# Binding the N-terminal face of a GNAT family protein: a design review

The target is a GNAT family protein from Rhizobiaceae, possibly one domain of it; proteins of this family typically transfer an acetyl group from acetyl-CoA.

The site poses a mixed problem. Greasy side chains (F3, L4, I10, L33, L39) lie among small residues (A9, A13, G17, G20), and charge sits close by: E7 and E36 are acidic, R38 is basic. A binder has to cover the greasy parts, fit the shallow ones, and answer the charges without burying any of its own unpaired.

Target sequence: MNFLLGEDAIVSAYVSGLTGDQYSDVIRTLGVLAPEGRLIGGFVLTNYSGHGVELSLAGRGCVARDSWDMLGDIVFRELGCKRLSVTTRRSNKRVRKMAPKFKMKFEGVARLFYGDEDGLVFSLLRNEAILNGYWKEG

The binder is a 70-residue minibinder, and its first version is the first parent sequence.

Starting binder: MEEKPKKYVAVSIEKKGKRGITVIPLEYDPEAQKHGELVIEKPNKRIIAKTFEGKTEKEVERKFEEFLKK

A model of the two together, with the target as the first chain:
Amino acid sequence: MNFLLGEDAIVSAYVSGLTGDQYSDVIRTLGVLAPEGRLIGGFVLTNYSGHGVELSLAGRGCVARDSWDMLGDIVFRELGCKRLSVTTRRSNKRVRKMAPKFKMKFEGVARLFYGDEDGLVFSLLRNEAILNGYWKEG
Amino acid sequence: MEEKPKKYVAVSIEKKGKRGITVIPLEYDPEAQKHGELVIEKPNKRIIAKTFEGKTEKEVERKFEEFLKK
């Protein structure tokens, strides 16, 4: 599996095109490439505070363990975050099913977060990622 | 229904001797994603991106392939 680093505009456009959302204050992105070079997944990191960052994602390449290993390096090592959060539409069954698989904790409902729909908030802490084996500190 | 997206960004990513083409709809924010051509060339990758108009992703992919032939 190959990754696309340092191409925030391309990866943001990919995820935006699939989710219908717009992203501002993008600090980093991670693109996932199929063996033939097609972009098949994207992670977009926004609202960086030094200790936390918000994640938006789309594409089938985002379910791969290698993708989350790389994401963990970016979020927990390079950016130094203690917290990674995801807000998704109540109607987005794919993300809702994926969050428990990566041991993300449901934190609650962000009422009308999208204007026309509630958001569901999930999070993963650095110490949880270490304990569940999704990220190795060293 | 399939006529919603009118603009696309077509992206060619060449890495490790392989070239993949991706077509991305600009349906949700076409005004923020300006028309243009982008070429990124680095020792380990080459990326070409260009905005097209079309009815389908397949049509845009064909236009982009013709553009890439130089």

All structures and outcomes here are computed from predicted interfaces; nothing has been measured. The starting binder's modelled pose is too uncertain to say which side chains touch the target. Each round is compared with the parent sequence of that moment.

## Round 1: I21K

I21 is on the binder's strand 2, and its contacts in the parent sequence are undefined. The mutation swaps a greasy, branched side chain for a long, positively charged one.

Computed binding goes down, and the parent sequence stays. The variant has no dependable pose either, so the reason is a guess: this position may need a greasy side chain, which lysine's charge would disrupt.

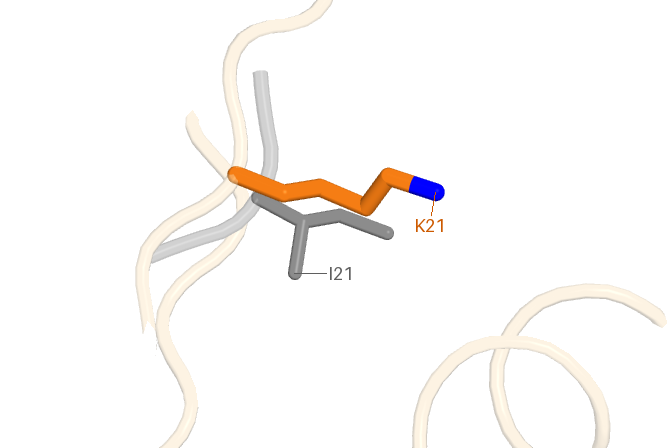
Close-up of I21K, with the old side chain in gray and the new one in orange; no target residue (these would be blue) is close enough to be drawn. Here and below, any dashes link polar atoms that lie close in one sampled model; a bond that most other predictions lack is treated as absent in the text.

## Round 2: I21R/D29N

Arginine now takes the place of I21, while D29, in a binder loop, becomes asparagine, losing its negative charge but keeping a similar size. Neither old residue has a contact that can be read.

The pair ranks lower than the parent sequence, which is kept. A charge at position 21 is again a plausible cause, but the two mutations came together and cannot be separated.

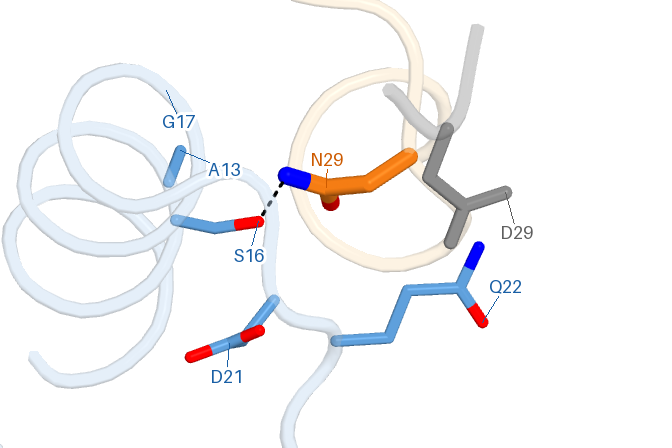
Close-up of D29N, with target residues A13, S16, G17, D21 and Q22.

## Round 3: K45E

K45 lies on the binder's strand 4. Glutamate reverses its charge from positive to negative; what the lysine touched is not established.

Predicted affinity is essentially unchanged, so the parent sequence carries on. With no reliable contacts before or after, the model offers no explanation for this indifference to charge.

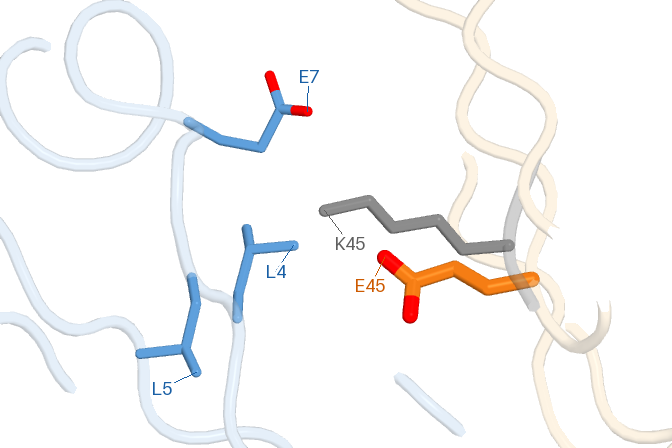
Close-up of K45E, with target residues L4, L5 and E7.

## Round 4: K18Y

K18 is on strand 2 of the binder, its partners on the target unresolved. Tyrosine replaces a flexible charged chain with a rigid aromatic ring.

The mutation is expected to reduce affinity, and the parent sequence is retained. The ring's bulk may be hard to place here, though no trusted pose shows a clash.

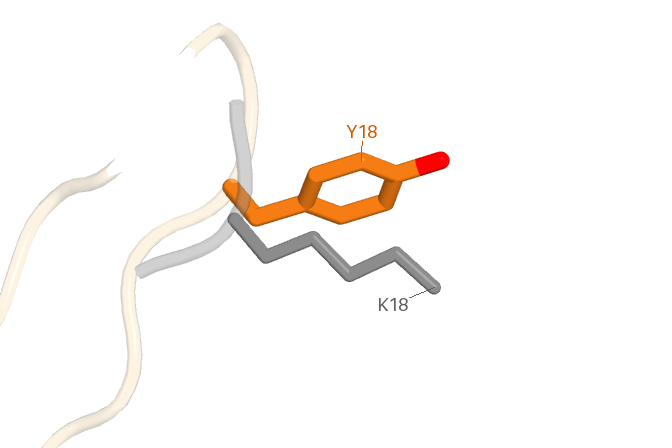
Close-up of K18Y, the parent binder laid onto the variant's pose; no target residue is close enough to be drawn.

## Round 5: K18G

At the same strand 2 position, glycine removes the lysine side chain altogether, along with any contact it might make.

Computed binding holds level, and the parent sequence remains in place. The lysine side chain therefore seems to contribute little in this background, although the uncertain poses cannot show why.

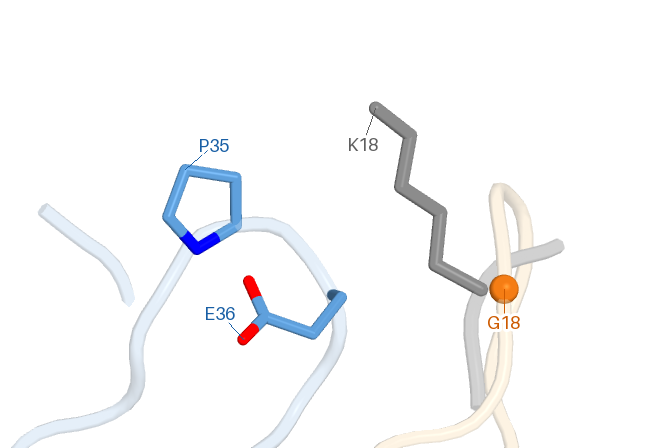
Close-up of K18G, with target residues P35 and E36.

## Round 6: G20S

G20, also on the binder's strand 2, has no side chain to offer the target. Serine adds a small polar one.

The variant is predicted to destabilize the complex relative to the parent sequence, which is not replaced. Perhaps there is no room for even a small side chain, but the pose is too unsure to confirm that.

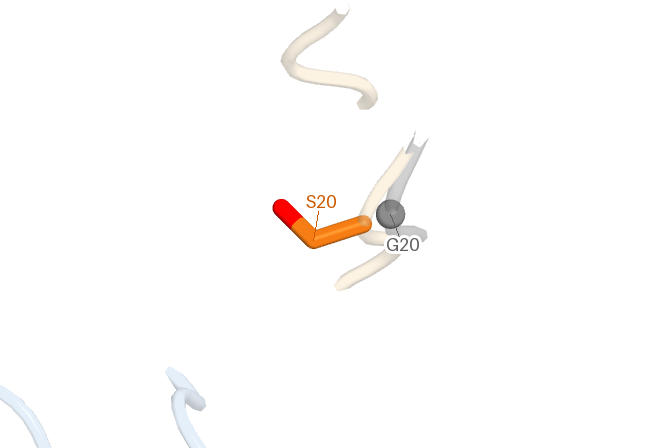
Close-up of G20S, the parent binder laid onto the variant's pose; no target residue is close enough to be drawn.

## Round 7: K16Y/D29T

K16 and D29 both sit in binder loops, with no contacts that can be assigned. Tyrosine brings an aromatic ring to position 16, and threonine removes the negative charge at 29.

The double mutant ranks level with the parent sequence, and the parent is kept. Either both changes are neutral or they offset each other; the contacts do not say which.

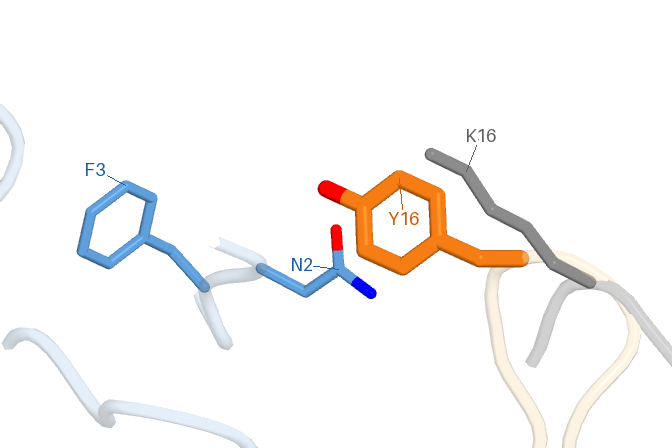
Close-up of K16Y, with target residues N2 and F3.

## Round 8: K18W

Tryptophan, the largest side chain of all, replaces K18 on strand 2. The lysine's role at the interface is still undefined.

Computed binding falls, so the parent sequence stands. Size is the likeliest objection: both large aromatics tried here rank lower, while removing the side chain costs nothing.

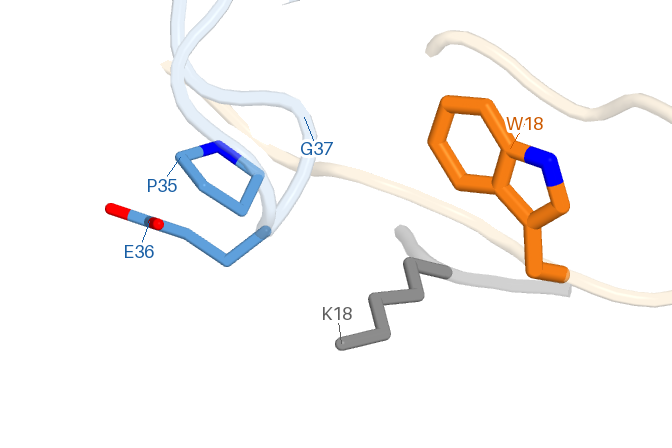
Close-up of K18W, with target residues P35, E36 and G37.

## Round 9: I13L/K18R

I13, on strand 1 of the binder, becomes leucine, a greasy residue of the same size but a different shape. K18 becomes arginine, which keeps the positive charge. No contact of either old residue can be read.

Together they are expected to weaken binding, and the parent sequence is unchanged. Both swaps are conservative, and nothing in the model tells which one does the harm.

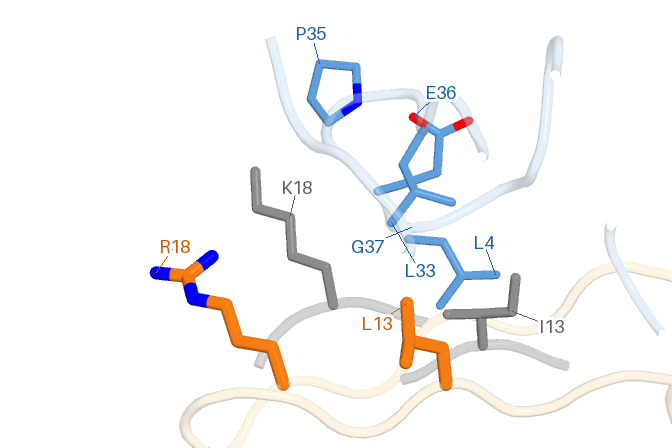
Close-up of I13L and K18R, with target residues L4, L33, P35, E36 and G37.

## Round 10: V11I/K18E

V11, on strand 1, gains a little greasy bulk as isoleucine, and K18, on strand 2, has its charge reversed by glutamate. Neither starts from a known contact.

The pair makes no real difference to computed binding, and the parent sequence goes forward. One effect could be masking the other, and the contacts give no way to check.

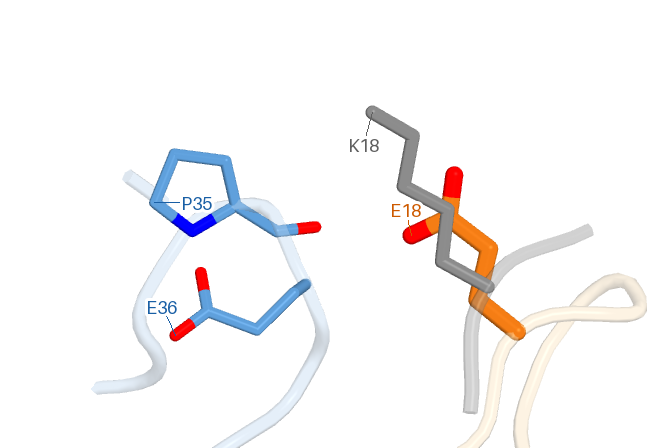
Close-up of K18E, with target residues P35 and E36.

## Round 11: R19E/I47V

R19, on strand 2, switches from positive to negative. I47, on strand 4, is trimmed to valine, which stays greasy but is smaller. What either one touched is uncertain.

The double mutant ranks lower, leaving the parent sequence as it was. Lost greasy bulk or reversed charge could each be responsible, and no variant isolates them.

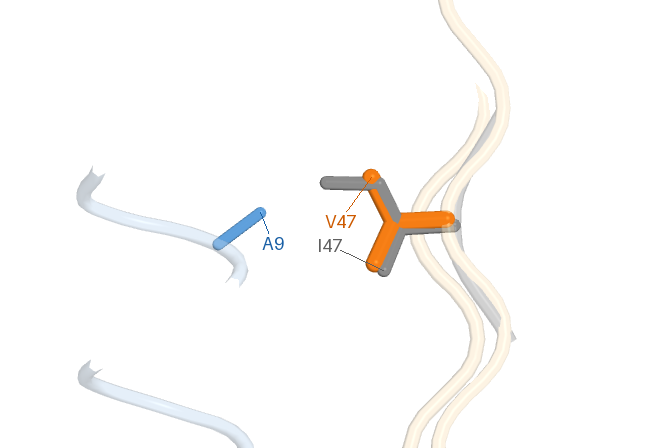
Close-up of I47V, the parent binder laid onto the variant's pose, with target residue A9.

## Round 12: K16H

Histidine replaces K16 in the loop after strand 1, giving a shorter, ring-shaped polar side chain in place of a long charged one. The parent contact is unknown.

Predicted binding barely moves, and the parent sequence is kept. H16 makes only a glancing contact with the target's N2, which fits a mutation of little consequence.

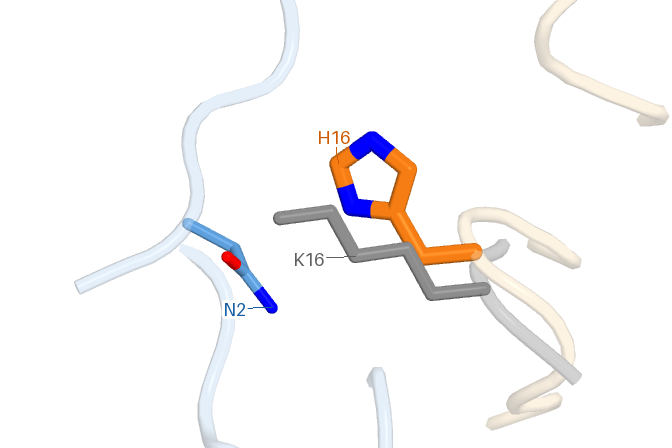
Close-up of K16H, with target residue N2.

## Round 13: I21G

I21, on strand 2, is mutated to glycine, which removes the greasy side chain without adding charge. Its contacts in the parent sequence remain unclear.

The mutation is predicted to destabilize the complex, and the parent sequence stays in use. Lysine, arginine and glycine all lack isoleucine's greasy bulk, so that bulk is probably what this position needs, whether against the target or within the binder.

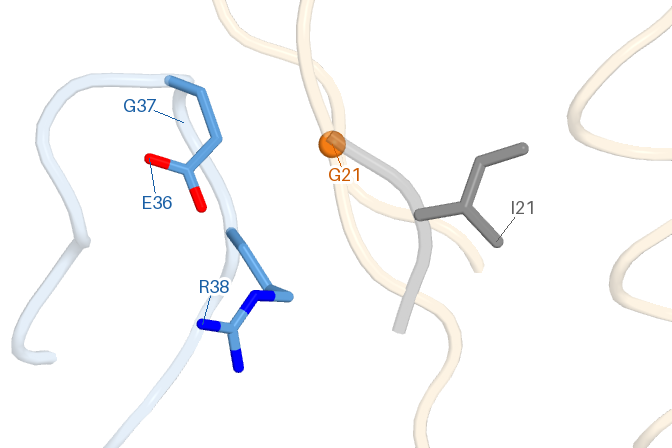
Close-up of I21G, with target residues E36, G37 and R38.

## Round 14: K15P

K15 is on strand 1, with no dependable contact to report. Proline removes its charge and stiffens the backbone.

The variant ranks below the parent sequence, which is carried on. Proline lacks the backbone N–H that strands use for pairing, so a disturbed strand is a reasonable suspicion.

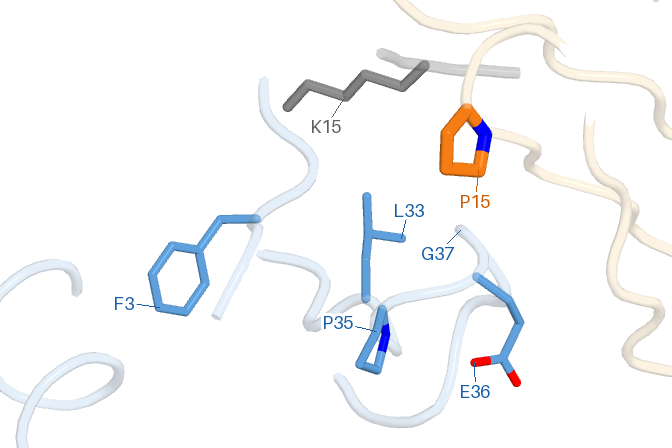
Close-up of K15P, with target residues F3, L33, P35, E36 and G37.

## Round 15: K45Y

K45, on strand 4, is mutated to tyrosine, exchanging charge for an aromatic ring with a polar hydroxyl. The lysine's contacts are unresolved.

Computed binding goes up by a large margin, and K45Y becomes part of the new parent sequence. The pose is now clear enough to read: Y45 rests against the target's L4 and E7 and hydrogen-bonds to E7. Tyrosine probably suits this spot because it offers both a greasy surface and a polar group.

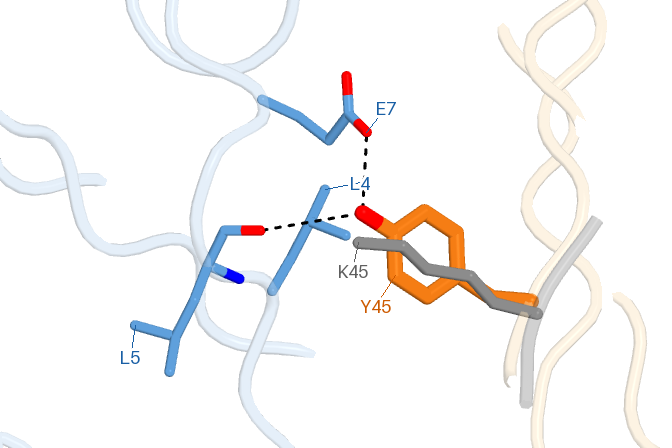
Close-up of K45Y, with target residues L4, L5 and E7.

## Round 16: K15M/K42R

In the new parent sequence, the side chain of K15 (strand 1) hydrogen-bonds to the backbone of the target's F3, and K42 (strand 3) forms a salt bridge with E7. Methionine makes position 15 greasy and uncharged; arginine keeps the positive charge at 42.

The pair ranks higher, and both mutations are carried forward. M15 gives up the hydrogen bond and lies against N2 and L33, while R42 keeps the salt bridge. Greasy contact with L33 may be part of the gain, but the two mutations are not separated.

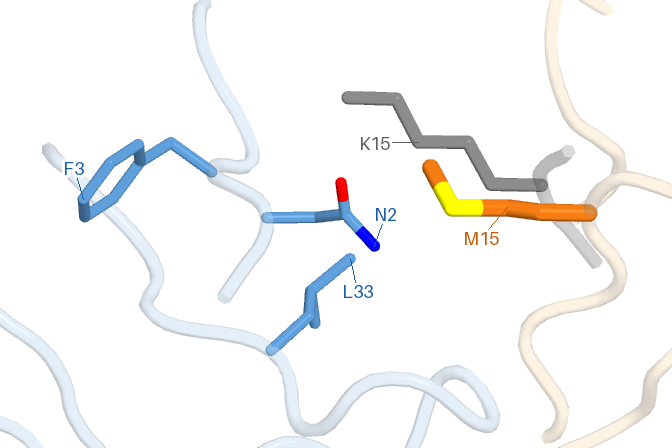
Close-up of K15M, with target residues N2, F3 and L33.

## Round 17: D29F

D29, in the loop after strand 2, has no steady contact with the target. Phenylalanine replaces its negative charge with a large greasy ring.

The mutation is expected to enhance affinity, and it joins the parent sequence. F29 covers the target's A9, I10 and A13, and the neighboring Y28 gains contacts with S16, G17 and G20; the binder's I40 loses its contact with E7. An aromatic ring probably suits this greasy helix surface better than a charge does.

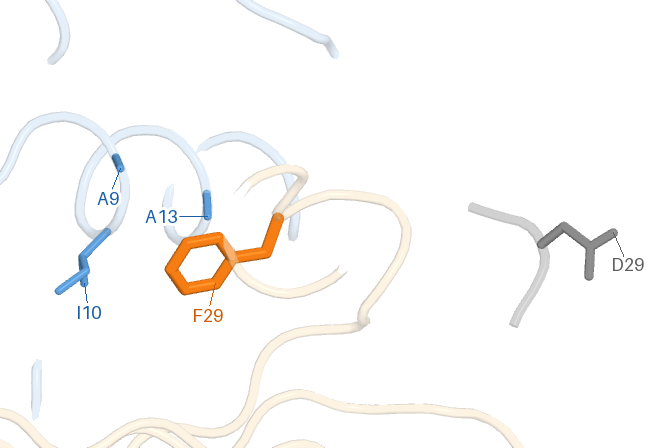
Close-up of D29F, the parent binder laid onto the variant's pose, with target residues A9, I10 and A13.

## Round 18: K16H

Histidine is tried again at position 16, now in the improved background. Here K16 has a defined role: it hydrogen-bonds to the target's N2 and lies against it.

Computed binding stays about where it was, and K16 is kept. H16 only grazes N2, so the lost hydrogen bond appears to be worth little.

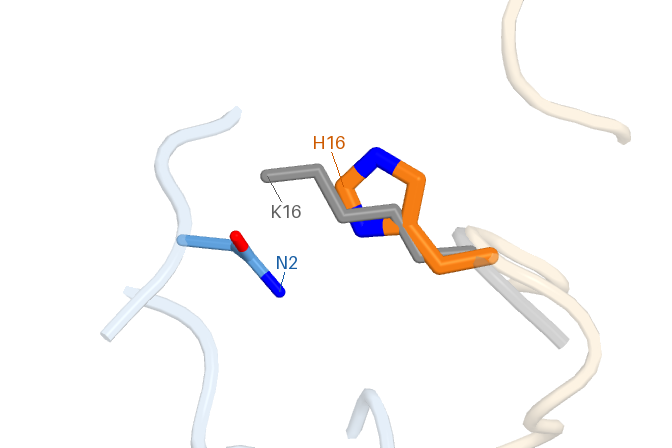
Close-up of K16H in the later parent sequence, with target residue N2.

## Round 19: I24R

I24, on strand 2, nestles against the target's A13 and Y14. Arginine puts a long, charged side chain in that greasy contact.

Predicted affinity drops sharply, and the parent sequence is retained. R24 makes only slight contact with G17 and L18. The damage spreads: T22 loses Y14 and L39, and Y28 loses G20. A charge probably cannot replace the greasy contact that I24 provides.

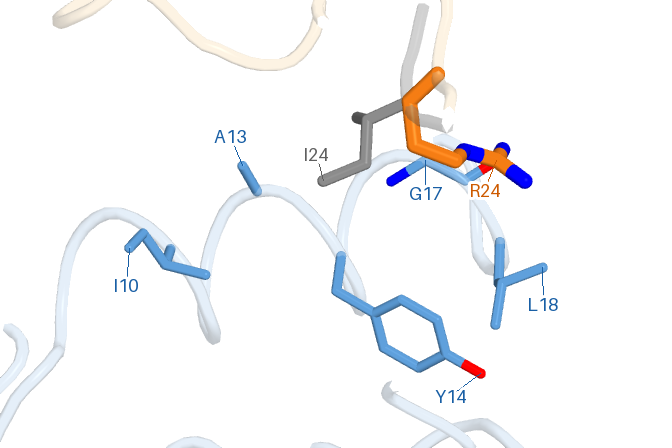
Close-up of I24R, with target residues I10, A13, Y14, G17 and L18.

## The best design

The best design is the parent sequence from round 17, which carries K15M, D29F, K42R and K45Y. It ranks far above the starting binder, and its modelled interface is well defined.

Final binder: MEEKPKKYVAVSIEMKGKRGITVIPLEYFPEAQKHGELVIERPNYRIIAKTFEGKTEKEVERKFEEFLKK

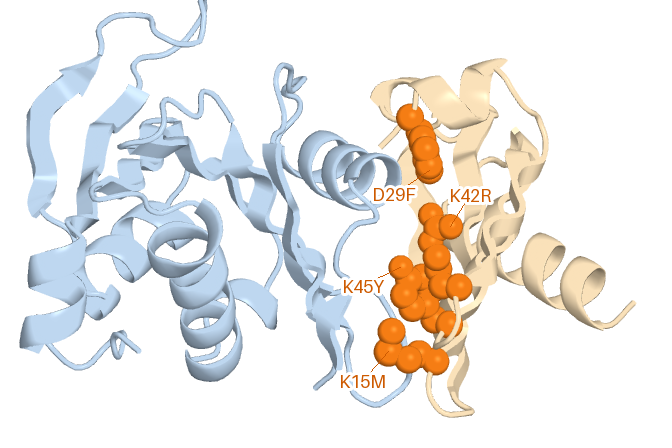
The whole final complex, target in pale blue and binder in pale orange, with the side chains that differ from the starting binder shown as orange spheres.

## What this target wants from a binder

The predictions favor a greasy interface with a few well-placed polar contacts. Near E7, they favor tyrosine at 45, which also covers L4; glutamate there gained nothing over lysine. A positive charge at 42 pairs with E7, and arginine and lysine both do this. How much arginine adds is unknown, because it arrived together with K15M.

Along strand 1, I13 and M15 meet L33. Methionine at 15 is favored with that same doubt, and proline is best avoided. On the helix side, F29 covers A9, I10 and A13, Y28 reaches S16, G17 and G20, and I24 sits against A13 and Y14. These positions want greasy or aromatic side chains, and a charge at 24 is predicted to be very costly. I47 lies against E7 and I10; trimming it coincided with a loss, but only alongside R19E.

Position 21 should stay greasy, even though its one listed contact is a hydrogen bond from its backbone to R38. Glycine is the safer choice at 20. T22 touches Y14 and L39, and E61 forms a salt bridge with R38; neither was mutated, so their worth is untested.

K16 and K18 are more forgiving. K16 hydrogen-bonds to N2, yet histidine does as well. K18 hydrogen-bonds to the backbone of P35 and lies against E36, but before the pose was clear glycine matched it, while tyrosine and tryptophan ranked lower. Large aromatics are best kept away from 18 and used at 29 and 45, where the target offers them a greasy surface.